# Editing a nanobody against a YcgL domain protein

The surface this nanobody covers is made of helices, strands and loops, with leucines and prolines lying among polar and charged side chains. It belongs to the YcgL domain-containing protein D6721_03960, from Gammaproteobacteria. All structures here are computed, and the effect of each edit is inferred from those models, not measured.

Target: MVAGAPGWPGDVRGRREAVTEPAEARLQCVVYKGRRHPDVYLYLREGAAFTCVPEGLLRALGPLEAVLHLELHPGRRLAQADVRQVLHQLRTQGYYLQLPPQKTSL

Starting nanobody: QVQLQESGGGLVQPGGSLRLSCAASGSISSIALNGWYRQPPGKQREWVATIVGESRINYADSVKGRFAISRDNAKNTVYLQMNDLKPEDTAVYYCNALTEDSFSWGQGTQVTVSS

Predicted complex (target, then binder):
């Protein structure tokens, strides 16, 4: 596993299998890292084509490298994002863009 | 290097409206994404809205139906129309922009909602 900067999408899993969620509530995605912006992550819904991502955004990110495969559901905790917002965007547009976390000198 | 300047903040009563502007200048090659974030007093900066391209828009649940993001590409300016403002909307509002060359934050503009 490649160690990420603050905001890495990997997280601590909650309790397994306490309640089985419906298959439609779960969503598989692939997380990519762009070479132009190493602190920005692109989530792409599994099965979605990159054509769902605006060309200007792909150009801004530069060459993409898949760095993580995630299964998302409403109970999943993410380090730097609200999973409900991530699921919404993945369902409606096929991708989600995680921007760098806030930096504060104090 | 893109530079961003917010404006339009101020004091407003609950239920009121404000329109924030975020003007981009400097080396503007192509802005792929604009976002609005806010930092309430004593809290972490939180996401408000994002626009990608001309019409791919997303909002935080707390502002859906009350806030509207838009972009004027000819002016390299993104806007945040804030309606039905509540005391909970009090914060410093920051814009950002992702370009091919950089990711930049604005300096912030204060919005205070108080009766």
């Amino acid at each position: 596993m490649v160690a990420g900067a603050p905001g890495w999408p990997g997280d601590v899993r909650g309790r397994r299998e306490a309640v089985t969620e419906p298959a439609e509530a779960r969503l598989q995605c692939v997380v990519y890292k762009g070479r132009r912006h190493p602190d920005v992550y692109l989530y792409l819904r599994e099965g979605a084509a990159f054509t769902c991502v605006p060309e200007g955004l792909l150009r801004a990110l530069g060459p993409l490298e898949a760095v993580l495969h995630l299964e998302l559901h409403p109970g999943r905790r993410l380090a730097q994002a609200d999973v409900r917002q991530v699921l919404h965007q993945l369902r409606t547009q096929g991708y989600y863009l995680q921007l760098p976390p806030q930096k504060t000198s104090l | 290097q893109v530079q961003l300047q917010e404006s339009g903040g101020g004091l407003v009563q609950p239920g009121g409206s404000l329109r924030l502007s975020c003007a981009a200048s400097g080396s503007i090659s192509s802005i792929a994404l604009n976002g609005w974030y806010r930092q309430p007093p004593g809290k972490q900066r939180e996401w408000v809205a994002t626009i990608v391209g001309e019409s791919r828009i997303n909002y935080a649940d707390s502002v859906k139906g009350r806030f509207a993001i838009s972009r004027d590409n000819a002016k390299n300016t993104v806007y945040l129309q804030m309606n039905d403002l509540k005391p909970e909307d009090t914060a410093v509002y920051y814009c950002n922009a992702l370009t091919e060359d950089s990711f930049s934050w604005g300096q912030g503009t204060q919005v205070t909602v108080s009766s």

Numbering runs sequentially along each chain, not by an antibody scheme. At the start, the binder's CDR1 lies against target Leu57 and Leu99, CDR2 against target Pro54 and Gln89, and CDR3 against target His37, Arg59, Ala60, Leu99 and Pro100. Every edit is made in the binder and judged against the working design, the best one so far.

## Design 1: Asp101Trp

What happens when a small acid in CDR3 becomes a large aromatic?

Prediction: Computed binding goes down. Asp101 only grazes target His37, and with tryptophan the model cannot place the binder confidently, so the contacts offer no explanation. Asp101 stays.

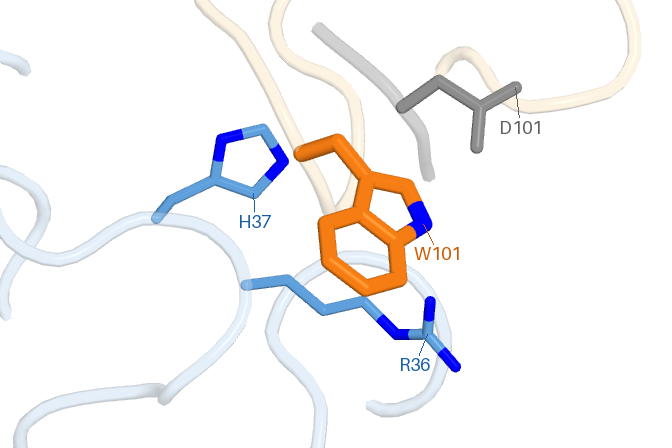
Asp101Trp is overlaid on the earlier pose near target Arg36 and His37, with the old side chain gray, the new one orange and target residues blue. In every panel, a dashed line is a polar contact in that particular model; only those that persist from model to model count as bonds in the text.

## Design 2: Glu100Gln

Does the charge at CDR3 position 100 matter?

Prediction: The modelled interaction gets weaker. Glu100 rests against target Arg59 and Ala60 and forms a salt bridge with that arginine. Glutamine has a similar shape but no charge, so losing the bridge is a plausible cause, although the variant has no reliable pose. Glu100 is kept.

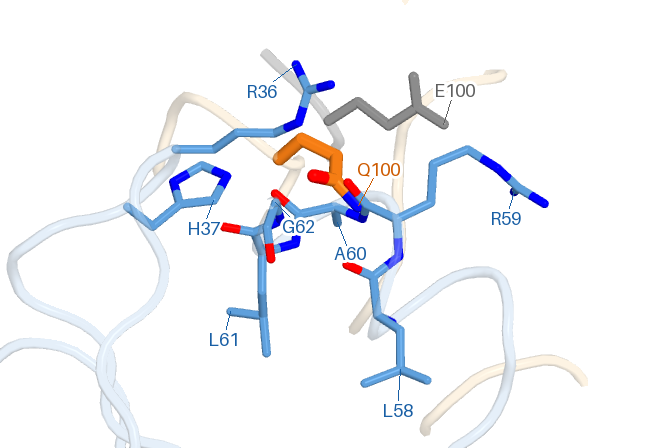
Glu100Gln is overlaid on the earlier pose, with target residues including Arg36, His37, Arg59 and Ala60.

## Design 3: Phe103Arg

Can arginine stand in for a phenylalanine in CDR3?

Prediction: Predicted binding is reduced. Phe103 lies against target Leu99 and Pro100, a nonpolar patch that probably offers little to a charged group. The variant's placement is uncertain, and the edit is dropped.

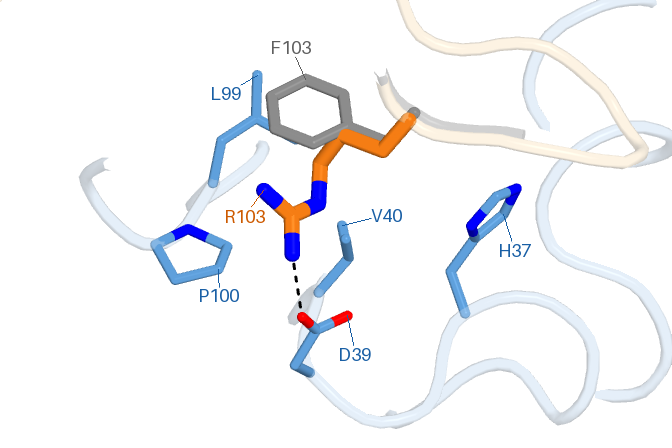
Phe103Arg is shown with target His37, Asp39, Val40, Leu99 and Pro100.

## Design 4: Ser102Phe

What does an aromatic ring do at CDR3 position 102?

Prediction: The predicted effect is positive. Serine and phenylalanine both merely brush target His37, so the contacts do not explain the gain. Phe102 enters the working design.

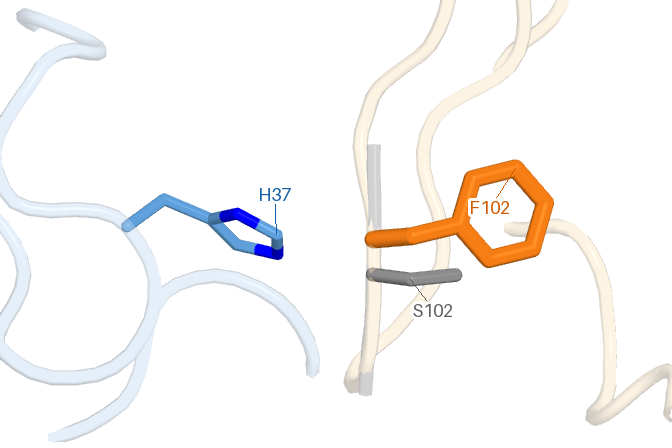
Ser102Phe is shown beside target His37.

## Design 5: Glu54Asp and Arg56Phe

How does CDR2 respond to a shorter acid and a ring in place of arginine?

Prediction: Computed binding goes up. Neither acid at position 54 holds a steady contact. Arg56 hydrogen-bonds to the backbone of target Cys52 and leans on target Pro54, while Phe56 keeps only the proline contact. Aromatic rings often sit well against proline, but neither edit can be credited alone. Both are carried forward.

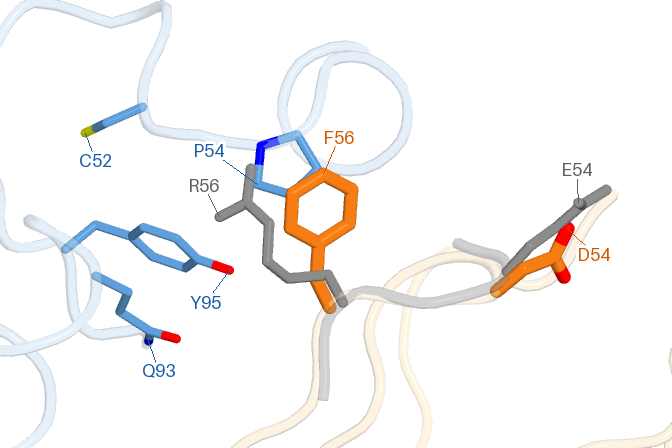
Glu54Asp and Arg56Phe are shown with target Cys52, Pro54, Gln93 and Tyr95.

## Design 6: Asn58Gln

Does it help to lengthen an amide in CDR2?

Prediction: The edit is predicted to diminish binding. In the working design, Asn58 hydrogen-bonds to target His88, Thr92 and Gln93, whereas glutamine retains only the bond to Gln93. The extra methylene probably moves the amide out of register with its partners. Asn58 remains.

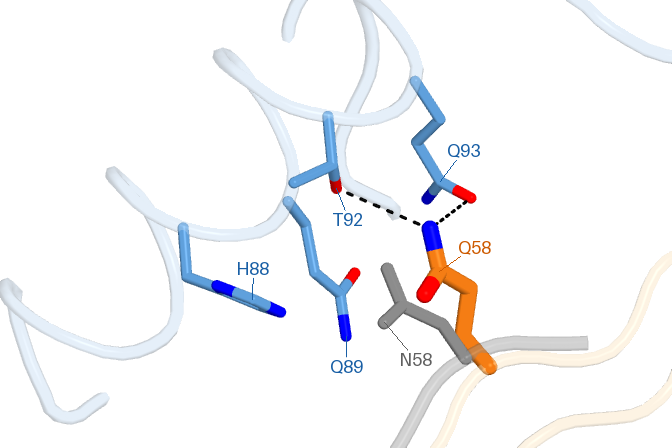
Asn58Gln is shown with target His88, Gln89, Thr92 and Gln93.

## Design 7: Asp101Trp

How does tryptophan fare with Phe102 as its neighbour?

Prediction: Predicted binding is essentially unchanged. Where aspartate skims target His37, tryptophan settles against target Arg36, but binder Glu100 loses its contact with target Ala60. Gain and loss may cancel, and the working design stands.

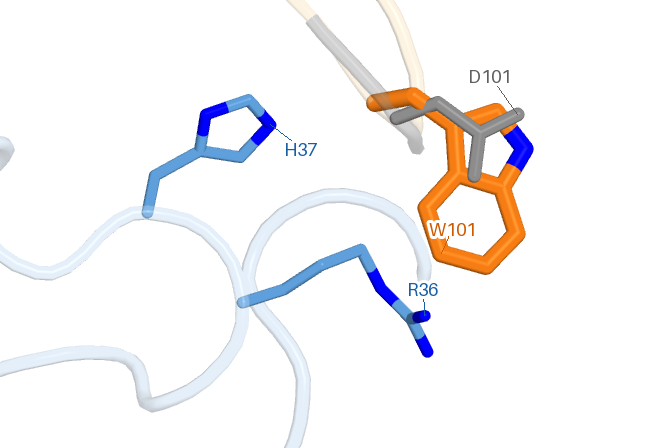
Asp101Trp is shown with target Arg36 and His37.

## Design 8: Thr99Leu and Phe103Ile

What follows from placing two aliphatic side chains in CDR3?

Prediction: The modelled interaction gets much weaker. Thr99 makes a backbone hydrogen bond to target His37, and Phe103 covers target Leu99 and Pro100. No trustworthy pose emerges for the variant. Changing the branching at either position could disturb the loop, but the two effects cannot be separated. Neither edit is kept.

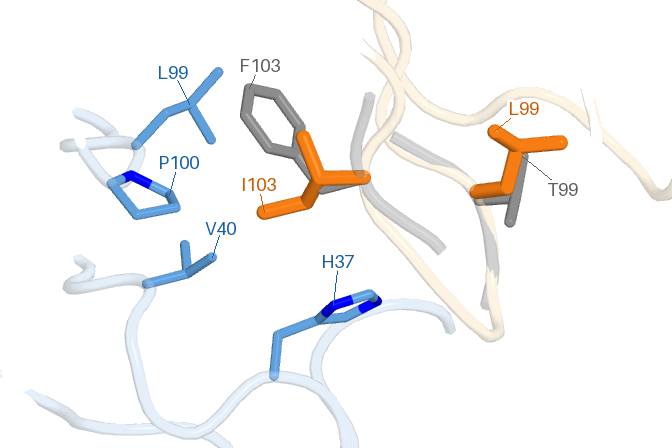
Thr99Leu and Phe103Ile are shown with target His37, Val40, Leu99 and Pro100.

## Design 9: Ser55Ile

What does a larger, nonpolar side chain do at CDR2 position 55?

Prediction: Computed binding stays about level. Neither serine nor isoleucine makes lasting contact with the target, and elsewhere binder Trp105 loses touch with target Pro101. Ser55 stays in the working design.

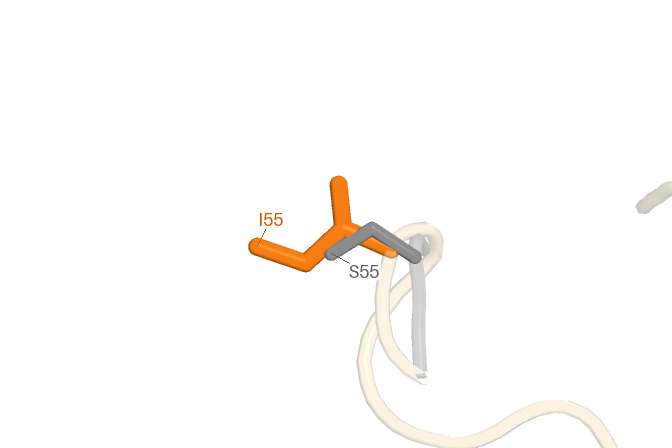
Ser55Ile is shown with no target residue close enough to draw.

## Design 10: Phe56Ile and Phe102Ser

What if both introduced phenylalanines are replaced?

Prediction: The predicted effect is roughly neutral. Ile56 meets target Pro54 as the ring does, and position 102 still only brushes target His37. Binder Asn58 gains contact with target Gln89, and binder Glu100 regains its salt bridge to target Arg59.

Against that, binder Tyr94 leaves target Gln102, and hydrogen bonds are lost from the Glu100 backbone to target His37 and from binder Trp105 to the backbone of target Pro100. These shifts may balance out. Neither edit is adopted.

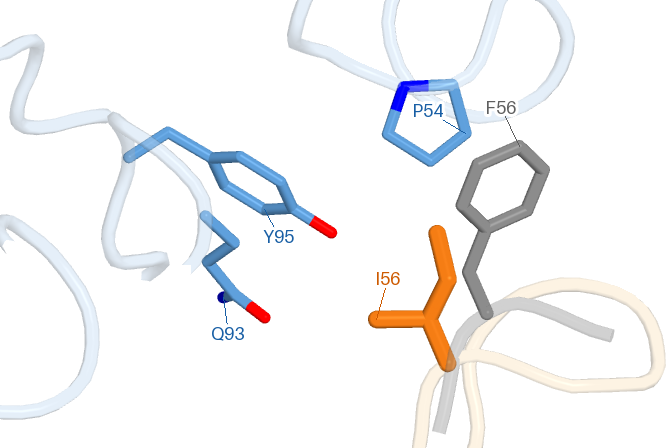
Phe56Ile is shown with target Pro54, Gln93 and Tyr95.

## Design 11: Ala32Pro

How does proline behave at position 32 in CDR1?

Prediction: Computed binding goes down sharply. Ala32 lightly touches target Gly56, Leu57 and Ala60 along a helix. Proline presses on Gly56 alone, and binder Trp105 loses contact with target Pro101. The ring may constrain CDR1 or shift how the binder sits. Ala32 is retained.

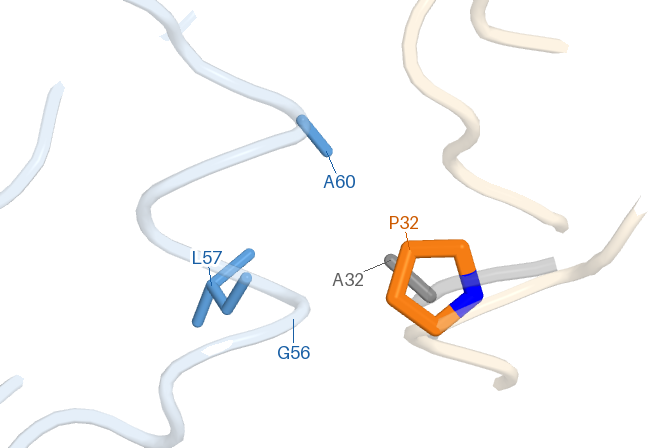
Ala32Pro is shown with target Gly56, Leu57 and Ala60.

## Design 12: Leu33Pro

And what does proline do one position along?

Prediction: Predicted binding is greatly reduced. Leu33 sits loosely near target Leu57, Leu97 and Leu99, and the proline variant cannot be placed with confidence. Proline removes both leucine's reach and a backbone hydrogen-bond donor, either of which could matter. Leu33 stays.

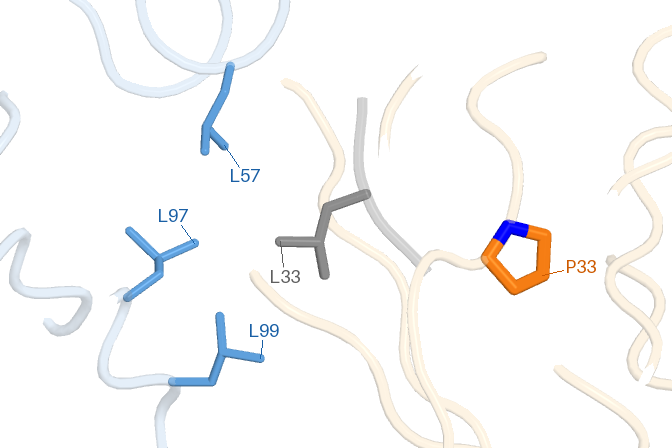
Leu33Pro is overlaid on the earlier pose with target Leu57, Leu97 and Leu99.

## Design 13: Phe56Asn and Phe103Leu

What comes of trading one ring for an amide and another for leucine?

Prediction: The pair is predicted to boost binding. Phe56 rests on target Pro54, whereas Asn56 lies against target Tyr95 and hydrogen-bonds to it. Leu103 preserves the nonpolar contact with target Leu99 and Pro100.

Binder Asn58 also picks up target Gln89, while binder Tyr94 loses target Gln102 and binder Trp105 loses target Pro100 and Pro101. The new hydrogen bond may contribute, but neither edit is tested alone. Both join the working design.

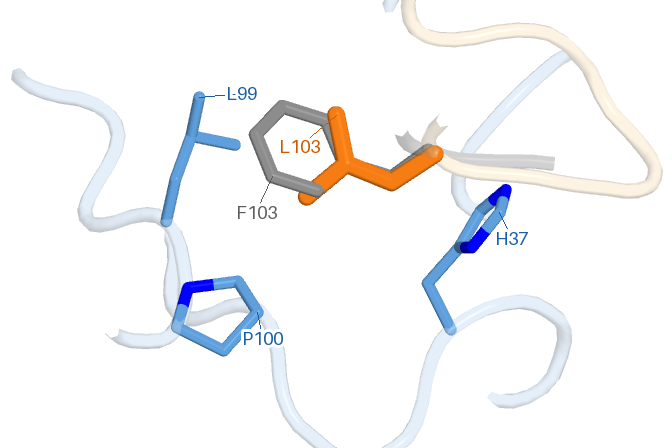
Phe103Leu is shown with target His37, Leu99 and Pro100.

## Design 14: Asp101Trp

What does tryptophan do now that position 103 holds leucine?

Prediction: The predicted effect is negative. Here Asp101 forms a salt bridge with target Arg36, which tryptophan exchanges for a glancing contact with target His37. Binder Tyr59 gains a backbone hydrogen bond to target Gln85, apparently too little to compensate. The lost bridge may explain this case, though not design 1, where it is absent. Asp101 is kept.

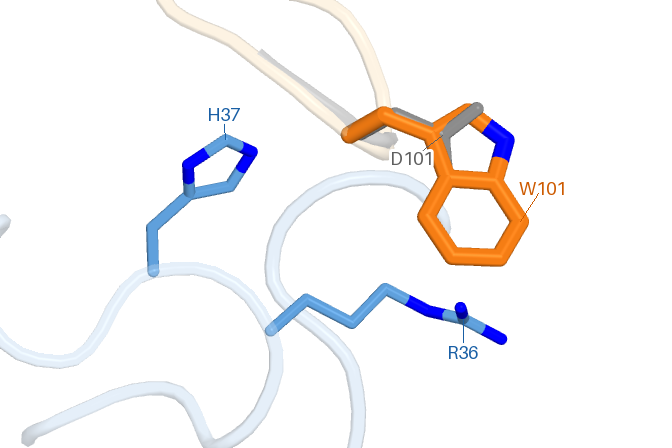
Asp101Trp is shown near target Arg36 and His37.

## Design 15: Ser55Ile

How does isoleucine fare with Asn56 next door?

Prediction: Predicted binding is improved. Serine has no steady partner, but isoleucine now reaches target Pro54, and binder Asn56 adds contact with target Gln93. Unlike in design 9, Phe56 no longer occupies that proline, which may leave room for another nonpolar side chain. Ile55 is carried forward.

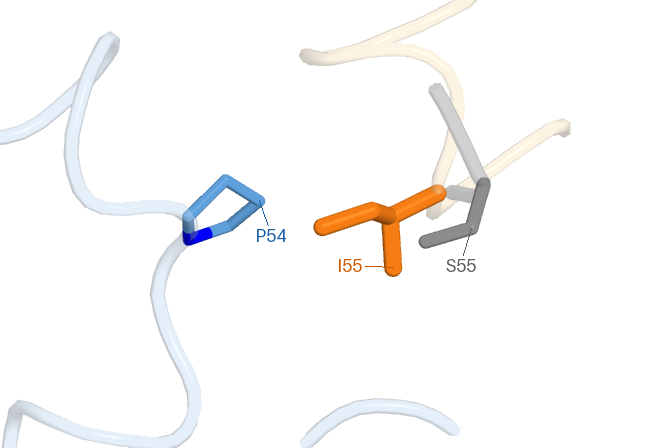
Ser55Ile is shown with target Pro54.

## Design 16: Thr99Asp and Asp101Trp

What if CDR3 takes an aspartate at 99 and a tryptophan at 101?

Prediction: The modelled interaction is about as strong as before. Asp99 keeps threonine's hydrogen bond to target His37, which uses the binder's backbone and so need not depend on the side chain. Position 101 only grazes His37 before and after, and binder Glu100 loses its backbone bond to that histidine. Neither edit is taken up.

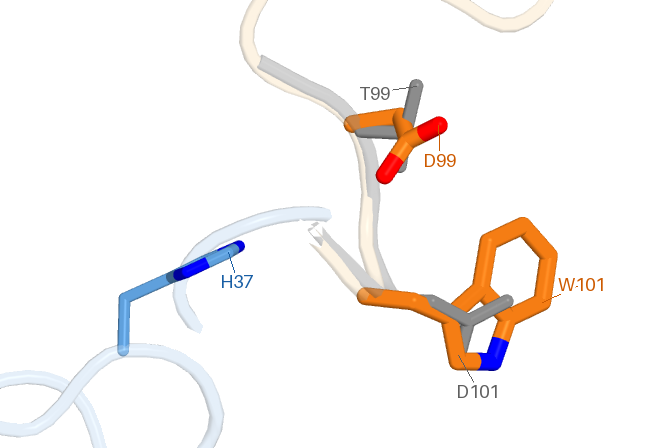
Thr99Asp and Asp101Trp are shown with target His37.

## The final design

Design 15 is the best overall, with a confidently modelled interface and predicted binding far stronger than at the start. It carries Glu54Asp, Ser55Ile, Arg56Asn, Ser102Phe and Phe103Leu.

Final nanobody: QVQLQESGGGLVQPGGSLRLSCAASGSISSIALNGWYRQPPGKQREWVATIVGDININYADSVKGRFAISRDNAKNTVYLQMNDLKPEDTAVYYCNALTEDFLSWGQGTQVTVSS

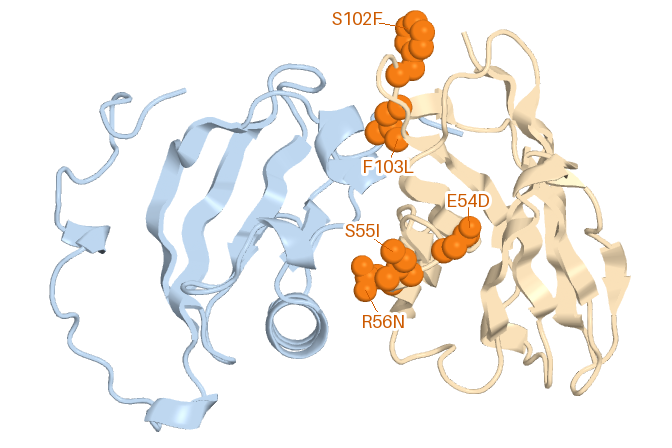
The whole final complex is shown with the target pale blue, the binder pale orange and the side chains that differ from the start as orange spheres.

## What this target wants

The predictions favor nonpolar side chains on the target's prolines and leucines: binder Val52 and Ile55 on Pro54, Ala32 on Leu57, and leucine or phenylalanine at 103 on Leu99 and Pro100. Beside these, they favor short amides, with binder Asn56 bonding to target Tyr95 and binder Asn58 to target Gln93.

In CDR3, Leu98 and the backbones of Thr99 and Glu100 hold target His37, and an acid is preferred at 100, near target Arg36 and Arg59. Phe102 is favored when introduced, for unclear reasons. From the framework, Trp47 meets target Gln85, while Arg45 and Trp105 meet target Gln102.

The predictions argue against proline at binder positions 32 and 33, glutamine at 58 or 100, arginine at 103, and Leu99 combined with Ile103. Tryptophan at 101 brings no gain in any setting tried. As Ile55 shows, a side chain's predicted value can depend on the rest of the design.